A nanobody against a RelE/ParE family toxin

The surface covered by this nanobody is a largely helical face of a type II toxin-antitoxin system RelE/ParE family toxin from Alphaproteobacteria. It mixes aliphatic and aromatic side chains with several acidic ones, and a short strand lies at its edge.

Target sequence: MTKRYRTTREAENDIIRLYLEGYERFGPNQADVYAAGLIAAIEMLAEHPTMVRERRELKPPVRIHRYGSHVIVYMIEDQGIAILRVRYGRENWSGDPLGRRNT

Starting nanobody: QVQLVESGGGLVQAGGSLRLSCAASGFTSRIFLMHWYRQAPGKEREWVAAIFVIFDRTHYADSVKGRFTISRDNAKNTVYLQMNSLKPEDTAVYYCNVVAASGRGEGYTYWGQGTQVTVSA

Both chains are numbered sequentially, without an antibody numbering scheme. Every structure and effect described here is computed, and none has been confirmed by experiment. Each trial mutates the binder and is judged against the parent sequence, the best design up to that point.

In the first trial, G105L+E106M is predicted to leave binding essentially unchanged. The leucine in CDR3 only grazes target G37 and A40, as the glycine does. The methionine brushes target A36, whereas the glutamate has no lasting partner. These positions seem too peripheral for added hydrophobic surface to pay, and the starting design remains the parent sequence.

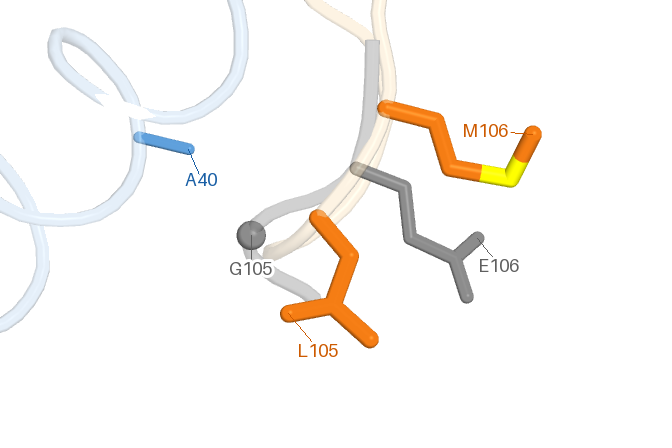
G105L+E106M near target A40, with old side chains in gray, new ones in orange and target residues in blue. In every panel, a dashed line is a polar contact in that particular model; some don't hold up in repeat predictions, and the text doesn't count them.

The F32L+F52V variant is expected to lose much of its affinity. In the parent sequence, F32 in CDR1 rests on target A35 and I39, and F52 in CDR2 lies against target I16 and Y19. With both rings replaced by smaller side chains, no reliable complex is predicted. Lost hydrophobic packing is a plausible cause, although the blame cannot be divided. Both mutations are dropped.

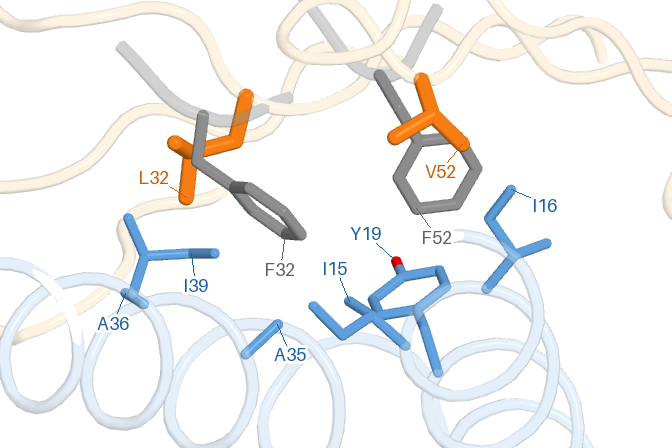
F32L+F52V with target I15, I16, Y19, A35, A36 and I39.

If R57W+E106P were made, binding would probably be compromised. R57 in CDR2 forms a salt bridge with target E12, hydrogen-bonds to N13 and leans on I16. Tryptophan packs against target I16 and L20 but makes neither polar interaction, which may explain the decline. Binder position 106 stays clear of the target, while binder H35 gains target D32 and binder F32 loses target A35. The pair is not kept.

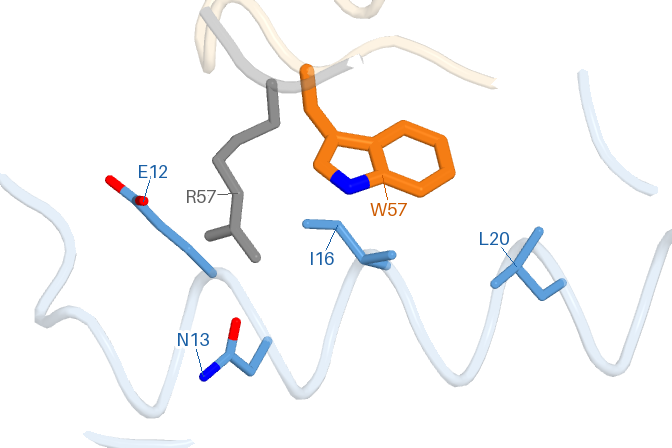
R57W with target E12, N13, I16 and L20.

Carrying F55L+G105D, the nanobody is probably a far weaker binder than the parent sequence, and the pair is discarded. The ring of F55 in CDR2 spans target T7, E12 and I15, while binder G105 sits at the fringe. The variant has no dependable placement on the target. Leucine may cover the patch poorly, or aspartate may be unwelcome on this acidic face.

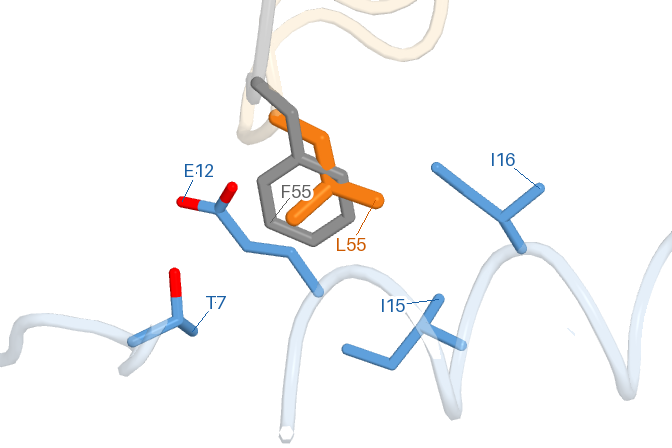
F55L with target T7, E12, I15 and I16.

According to the model, L33S+G107M sharply lowers affinity. L33 in CDR1 normally packs against target Y19, and G107 in CDR3 skims target V33 and A36. Serine removes a nonpolar surface and methionine adds bulk where there is none, so either could be why no convincing complex emerges. The parent sequence stands.

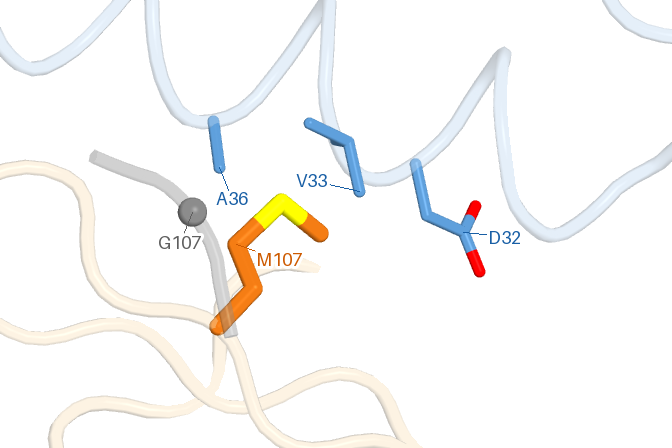
G107M with target D32, V33 and A36.

F32V is predicted to strengthen binding. Valine keeps the contact with target I39 and exchanges A35 for A36, while binder R30 now packs against target E43 in addition to forming a salt bridge with it. A compact, branched side chain may let CDR1 settle more comfortably against the helix. Position 32 evidently does not need a ring, and F32V joins the parent sequence.

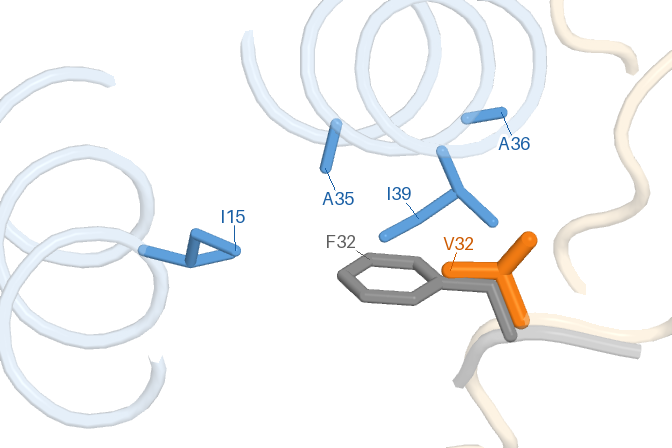
F32V with target I15, A35, A36 and I39.

The R30H+G107F variant is expected to suffer a large loss of affinity. Histidine is shorter than arginine and mostly uncharged, a poor substitute in the salt bridge from CDR1 to target E43. Phenylalanine puts a ring where glycine passes target V33 and A36. The complex can no longer be modelled with confidence, and this trial alone cannot separate the two mutations. Neither is retained.

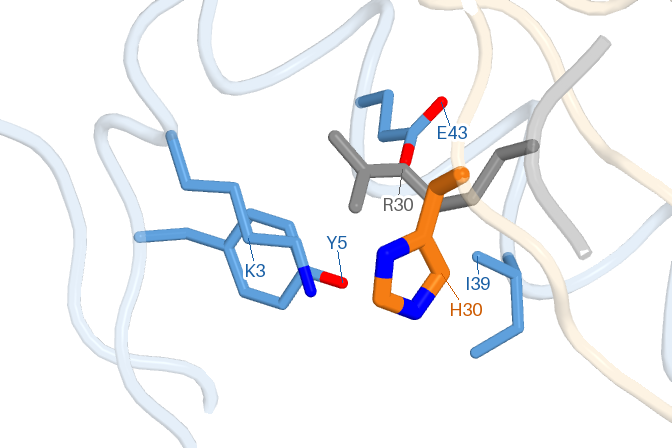
R30H with target K3, Y5, I39 and E43.

If V99I were made, binding would probably be impaired. This CDR3 residue packs against target D32 both before and after the mutation, so the contacts do not explain the loss. The extra carbon finds no new partner, and valine stays.

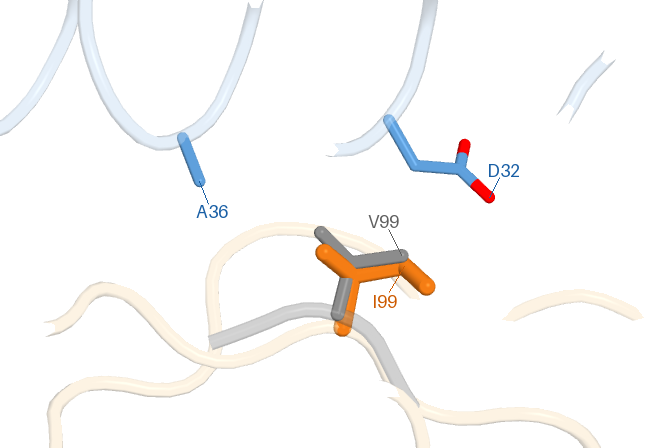
V99I with target D32 and A36.

With G107F alone, the nanobody is probably a much weaker binder than the parent sequence. The glycine's light touch on target V33 and A36 gives way to a complex with no trustworthy arrangement. The ring may not fit, or the loop may need the backbone freedom of glycine. This rejected mutation is enough to account for the result of R30H+G107F, leaving the effect of that histidine unknown.

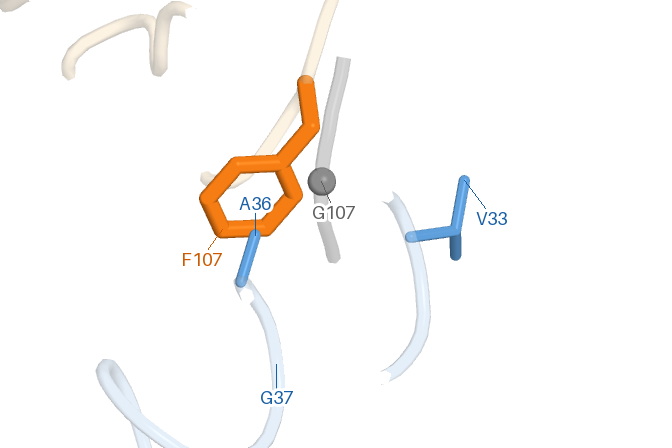
G107F with target V33, A36 and G37.

In the model, F55W+S102H does not appreciably alter affinity. Tryptophan preserves the packing of F55 on target T7, E12, I15 and I16, and adds a hydrogen bond to T7. Histidine in CDR3 merely brushes target A40, like the serine before it, and framework W47 picks up target Y23. The patch apparently accommodates a larger ring, but the new contacts bring no net benefit and the parent sequence is unchanged.

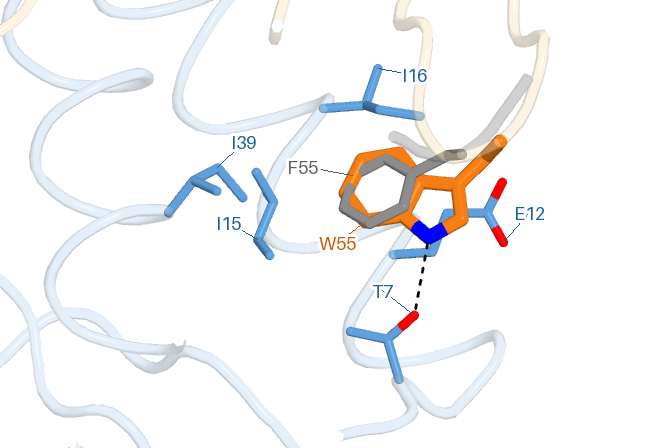
F55W with target T7, E12, I15, I16 and I39.

F55S+A100V is predicted to weaken binding severely, and is set aside. Serine cannot cover the stretch from target T7 to I16 as phenylalanine does, and valine enlarges a CDR3 residue that lies just off target A36. No credible complex results. The outcome fits a need for a broad side chain at binder position 55, though the valine may share responsibility.

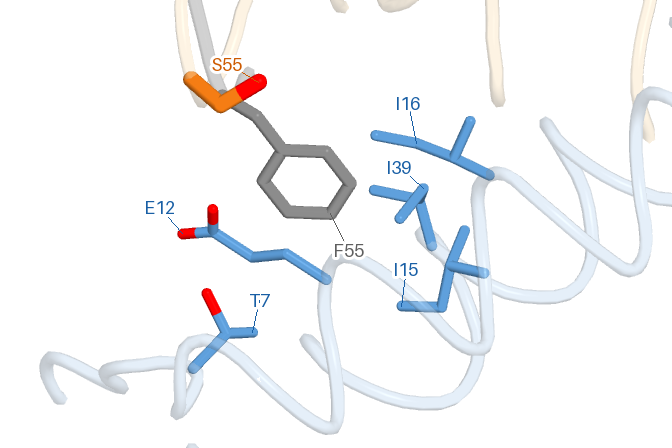
F55S, laid onto the earlier design's pose, with target T7, E12, I15, I16 and I39.

The F55Y+R57Y variant is expected to lose a great deal of affinity. Y55 holds target E12, I15 and I16 but lets go of T7. Y57, like tryptophan earlier, packs on target I16 and L20 while forfeiting the salt bridge to E12 and the hydrogen bond to N13.

The disturbance spreads, as binder H35 loses its hydrogen bond to target Y19, binder F52 shifts from target I16 to I15 and A35, and binder L33 reaches target D32. The new packing seems a poor exchange for the polar interactions, and neither tyrosine is adopted.

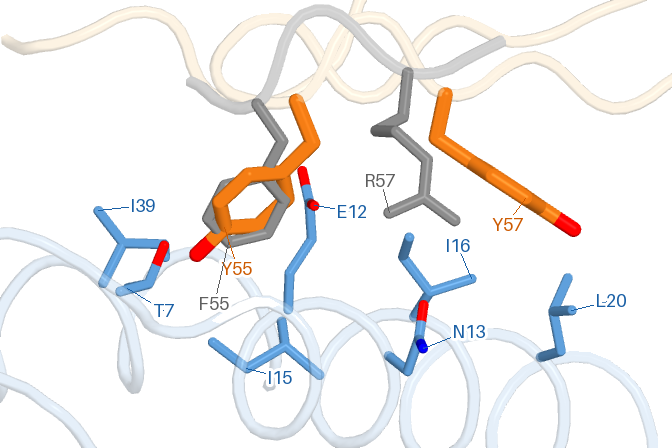
F55Y+R57Y with target T7, E12, N13, I15, I16, L20 and I39.

If G107I were made, binding would probably suffer. Isoleucine packs properly against target V33 and A36, which glycine only skims, and binder L33 and W47 gain target D32 and Y23, respectively. However, binder A101 loses its hold on target A36. Together with the methionine and phenylalanine variants, this suggests that bulk at position 107 interferes with the seating of CDR3. Glycine remains.

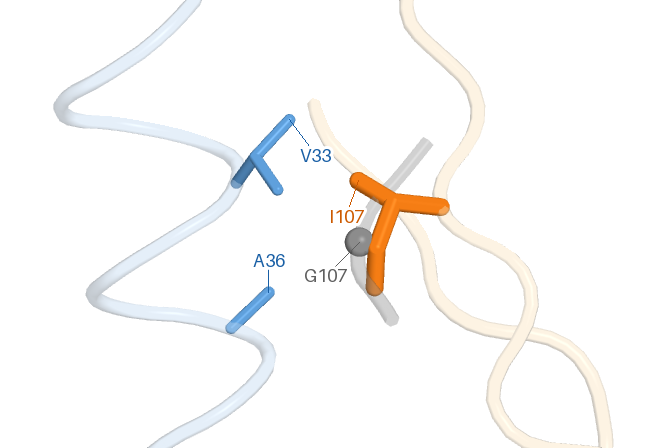
G107I with target V33 and A36.

Carrying R30G, the nanobody probably binds about as well as the parent sequence. Both the salt bridge and the packing with target E43 disappear, while binder W47 gains target Y23. A charge pair at the rim of an interface competes with water and can be worth little, which may be the case here. With no gain predicted, arginine is kept.

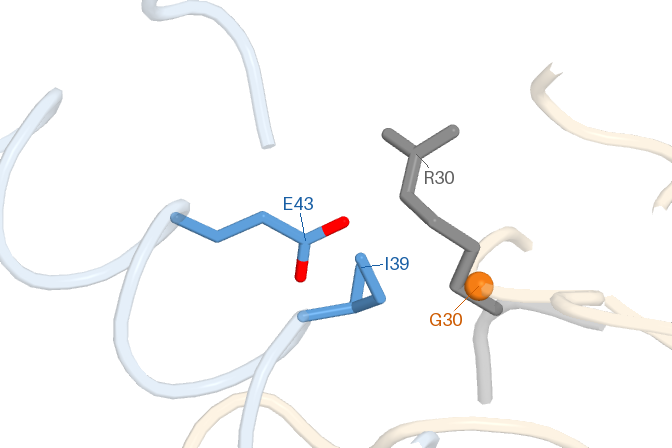
R30G with target I39 and E43.

By the model's estimate, R30K+F55Y greatly lowers affinity. Lysine preserves the charge facing target E43, and tyrosine adds only a hydroxyl to the ring lying on target T7, E12, I15 and I16, yet no reliable complex is found. Since binder position 30 tolerates glycine and both F55Y variants fare badly, suspicion falls on the hydroxyl, which may be hard to bury. It is never tested alone, however. The pair is dropped.

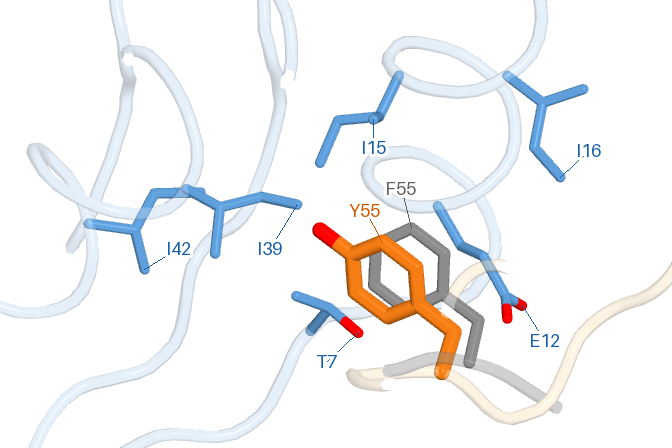
F55Y with target T7, E12, I15, I16, I39 and I42.

A101L+T109V is predicted to strengthen binding greatly. In CDR3, alanine touches only target A36, whereas leucine extends across A36, I39 and A40. The small alanines of the target helix plausibly leave room for a larger hydrophobic partner. Valine packs on target D32 as threonine does, with a methyl in place of the hydroxyl.

Framework Y37 also engages, hydrogen-bonding to target Y19 and packing on Y23 and P28. Binder R30, V32 and F55 give up their packing on target E43, A36 and T7, respectively. The binder appears to reseat slightly, and neither mutation can be credited separately. Both enter the parent sequence.

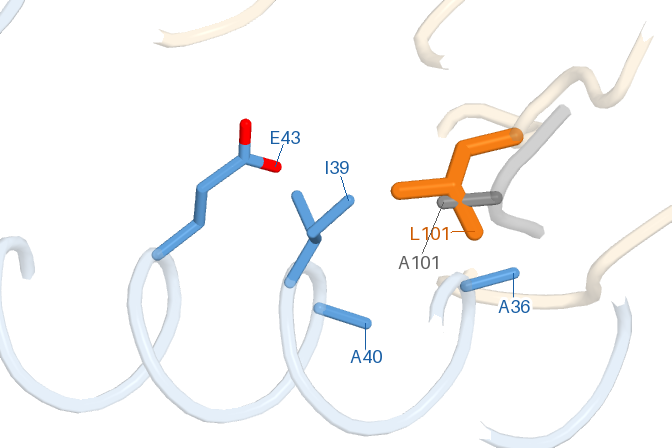
A101L with target A36, I39, A40 and E43.

The L33M+F52Y variant is expected to keep roughly the affinity of the parent sequence. Methionine maintains the contact with target Y19 and adds A35, while tyrosine retains target I16 but loses Y19. The gain and loss may offset each other, or both may be minor. Neither mutation is carried forward.

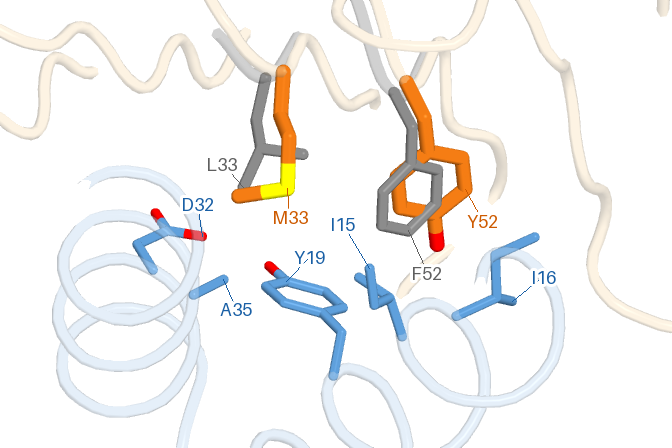
L33M+F52Y with target I15, I16, Y19, D32 and A35.

The best design overall is F32V+A101L+T109V, which has a confidently modelled interface and is predicted to bind far better than the starting nanobody.

Final sequence: QVQLVESGGGLVQAGGSLRLSCAASGFTSRIVLMHWYRQAPGKEREWVAAIFVIFDRTHYADSVKGRFTISRDNAKNTVYLQMNSLKPEDTAVYYCNVVALSGRGEGYVYWGQGTQVTVSA

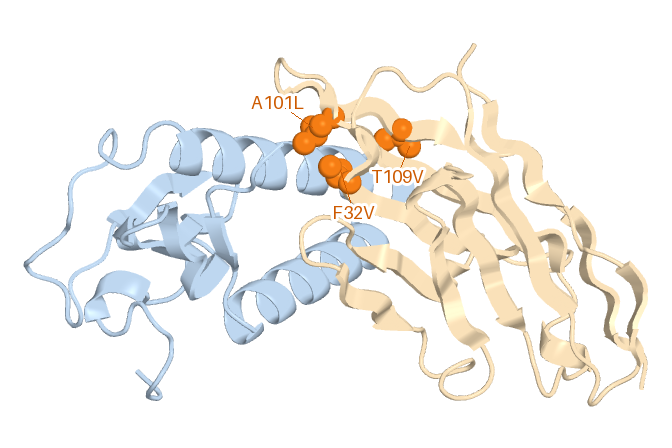
The final complex, with the target in pale blue, the binder in pale orange and side chains that differ from the start as orange spheres.

On this target, the predictions favor hydrophobic side chains of well-matched size. Over the helix bearing target A36, I39 and A40, the binder does best with a compact valine at 32 and a leucine at 101, the latter tested only alongside valine at 109. Binder V99 and V109 rest against target D32, which accepts hydrogen bonds from binder H35 and N97. Around target I15, I16 and Y19, the favored residues are phenylalanine or tryptophan at binder position 55, an aromatic ring at 52, and leucine or methionine at 33, although the evidence comes from paired mutations. Framework Y37, W47 and W111 extend the modelled interface across target Y23, P28 and N29.

Among the charged residues, the predictions favor keeping binder R57 against target E12 and N13, while the salt bridge from binder R30 appears dispensable. Added bulk at binder positions 102, 105 and 106 shows no benefit. The changes to avoid are a large side chain in place of G107, isoleucine at 99 and, less certainly, an aromatic replacement for R57 or a leucine, serine or tyrosine at 55.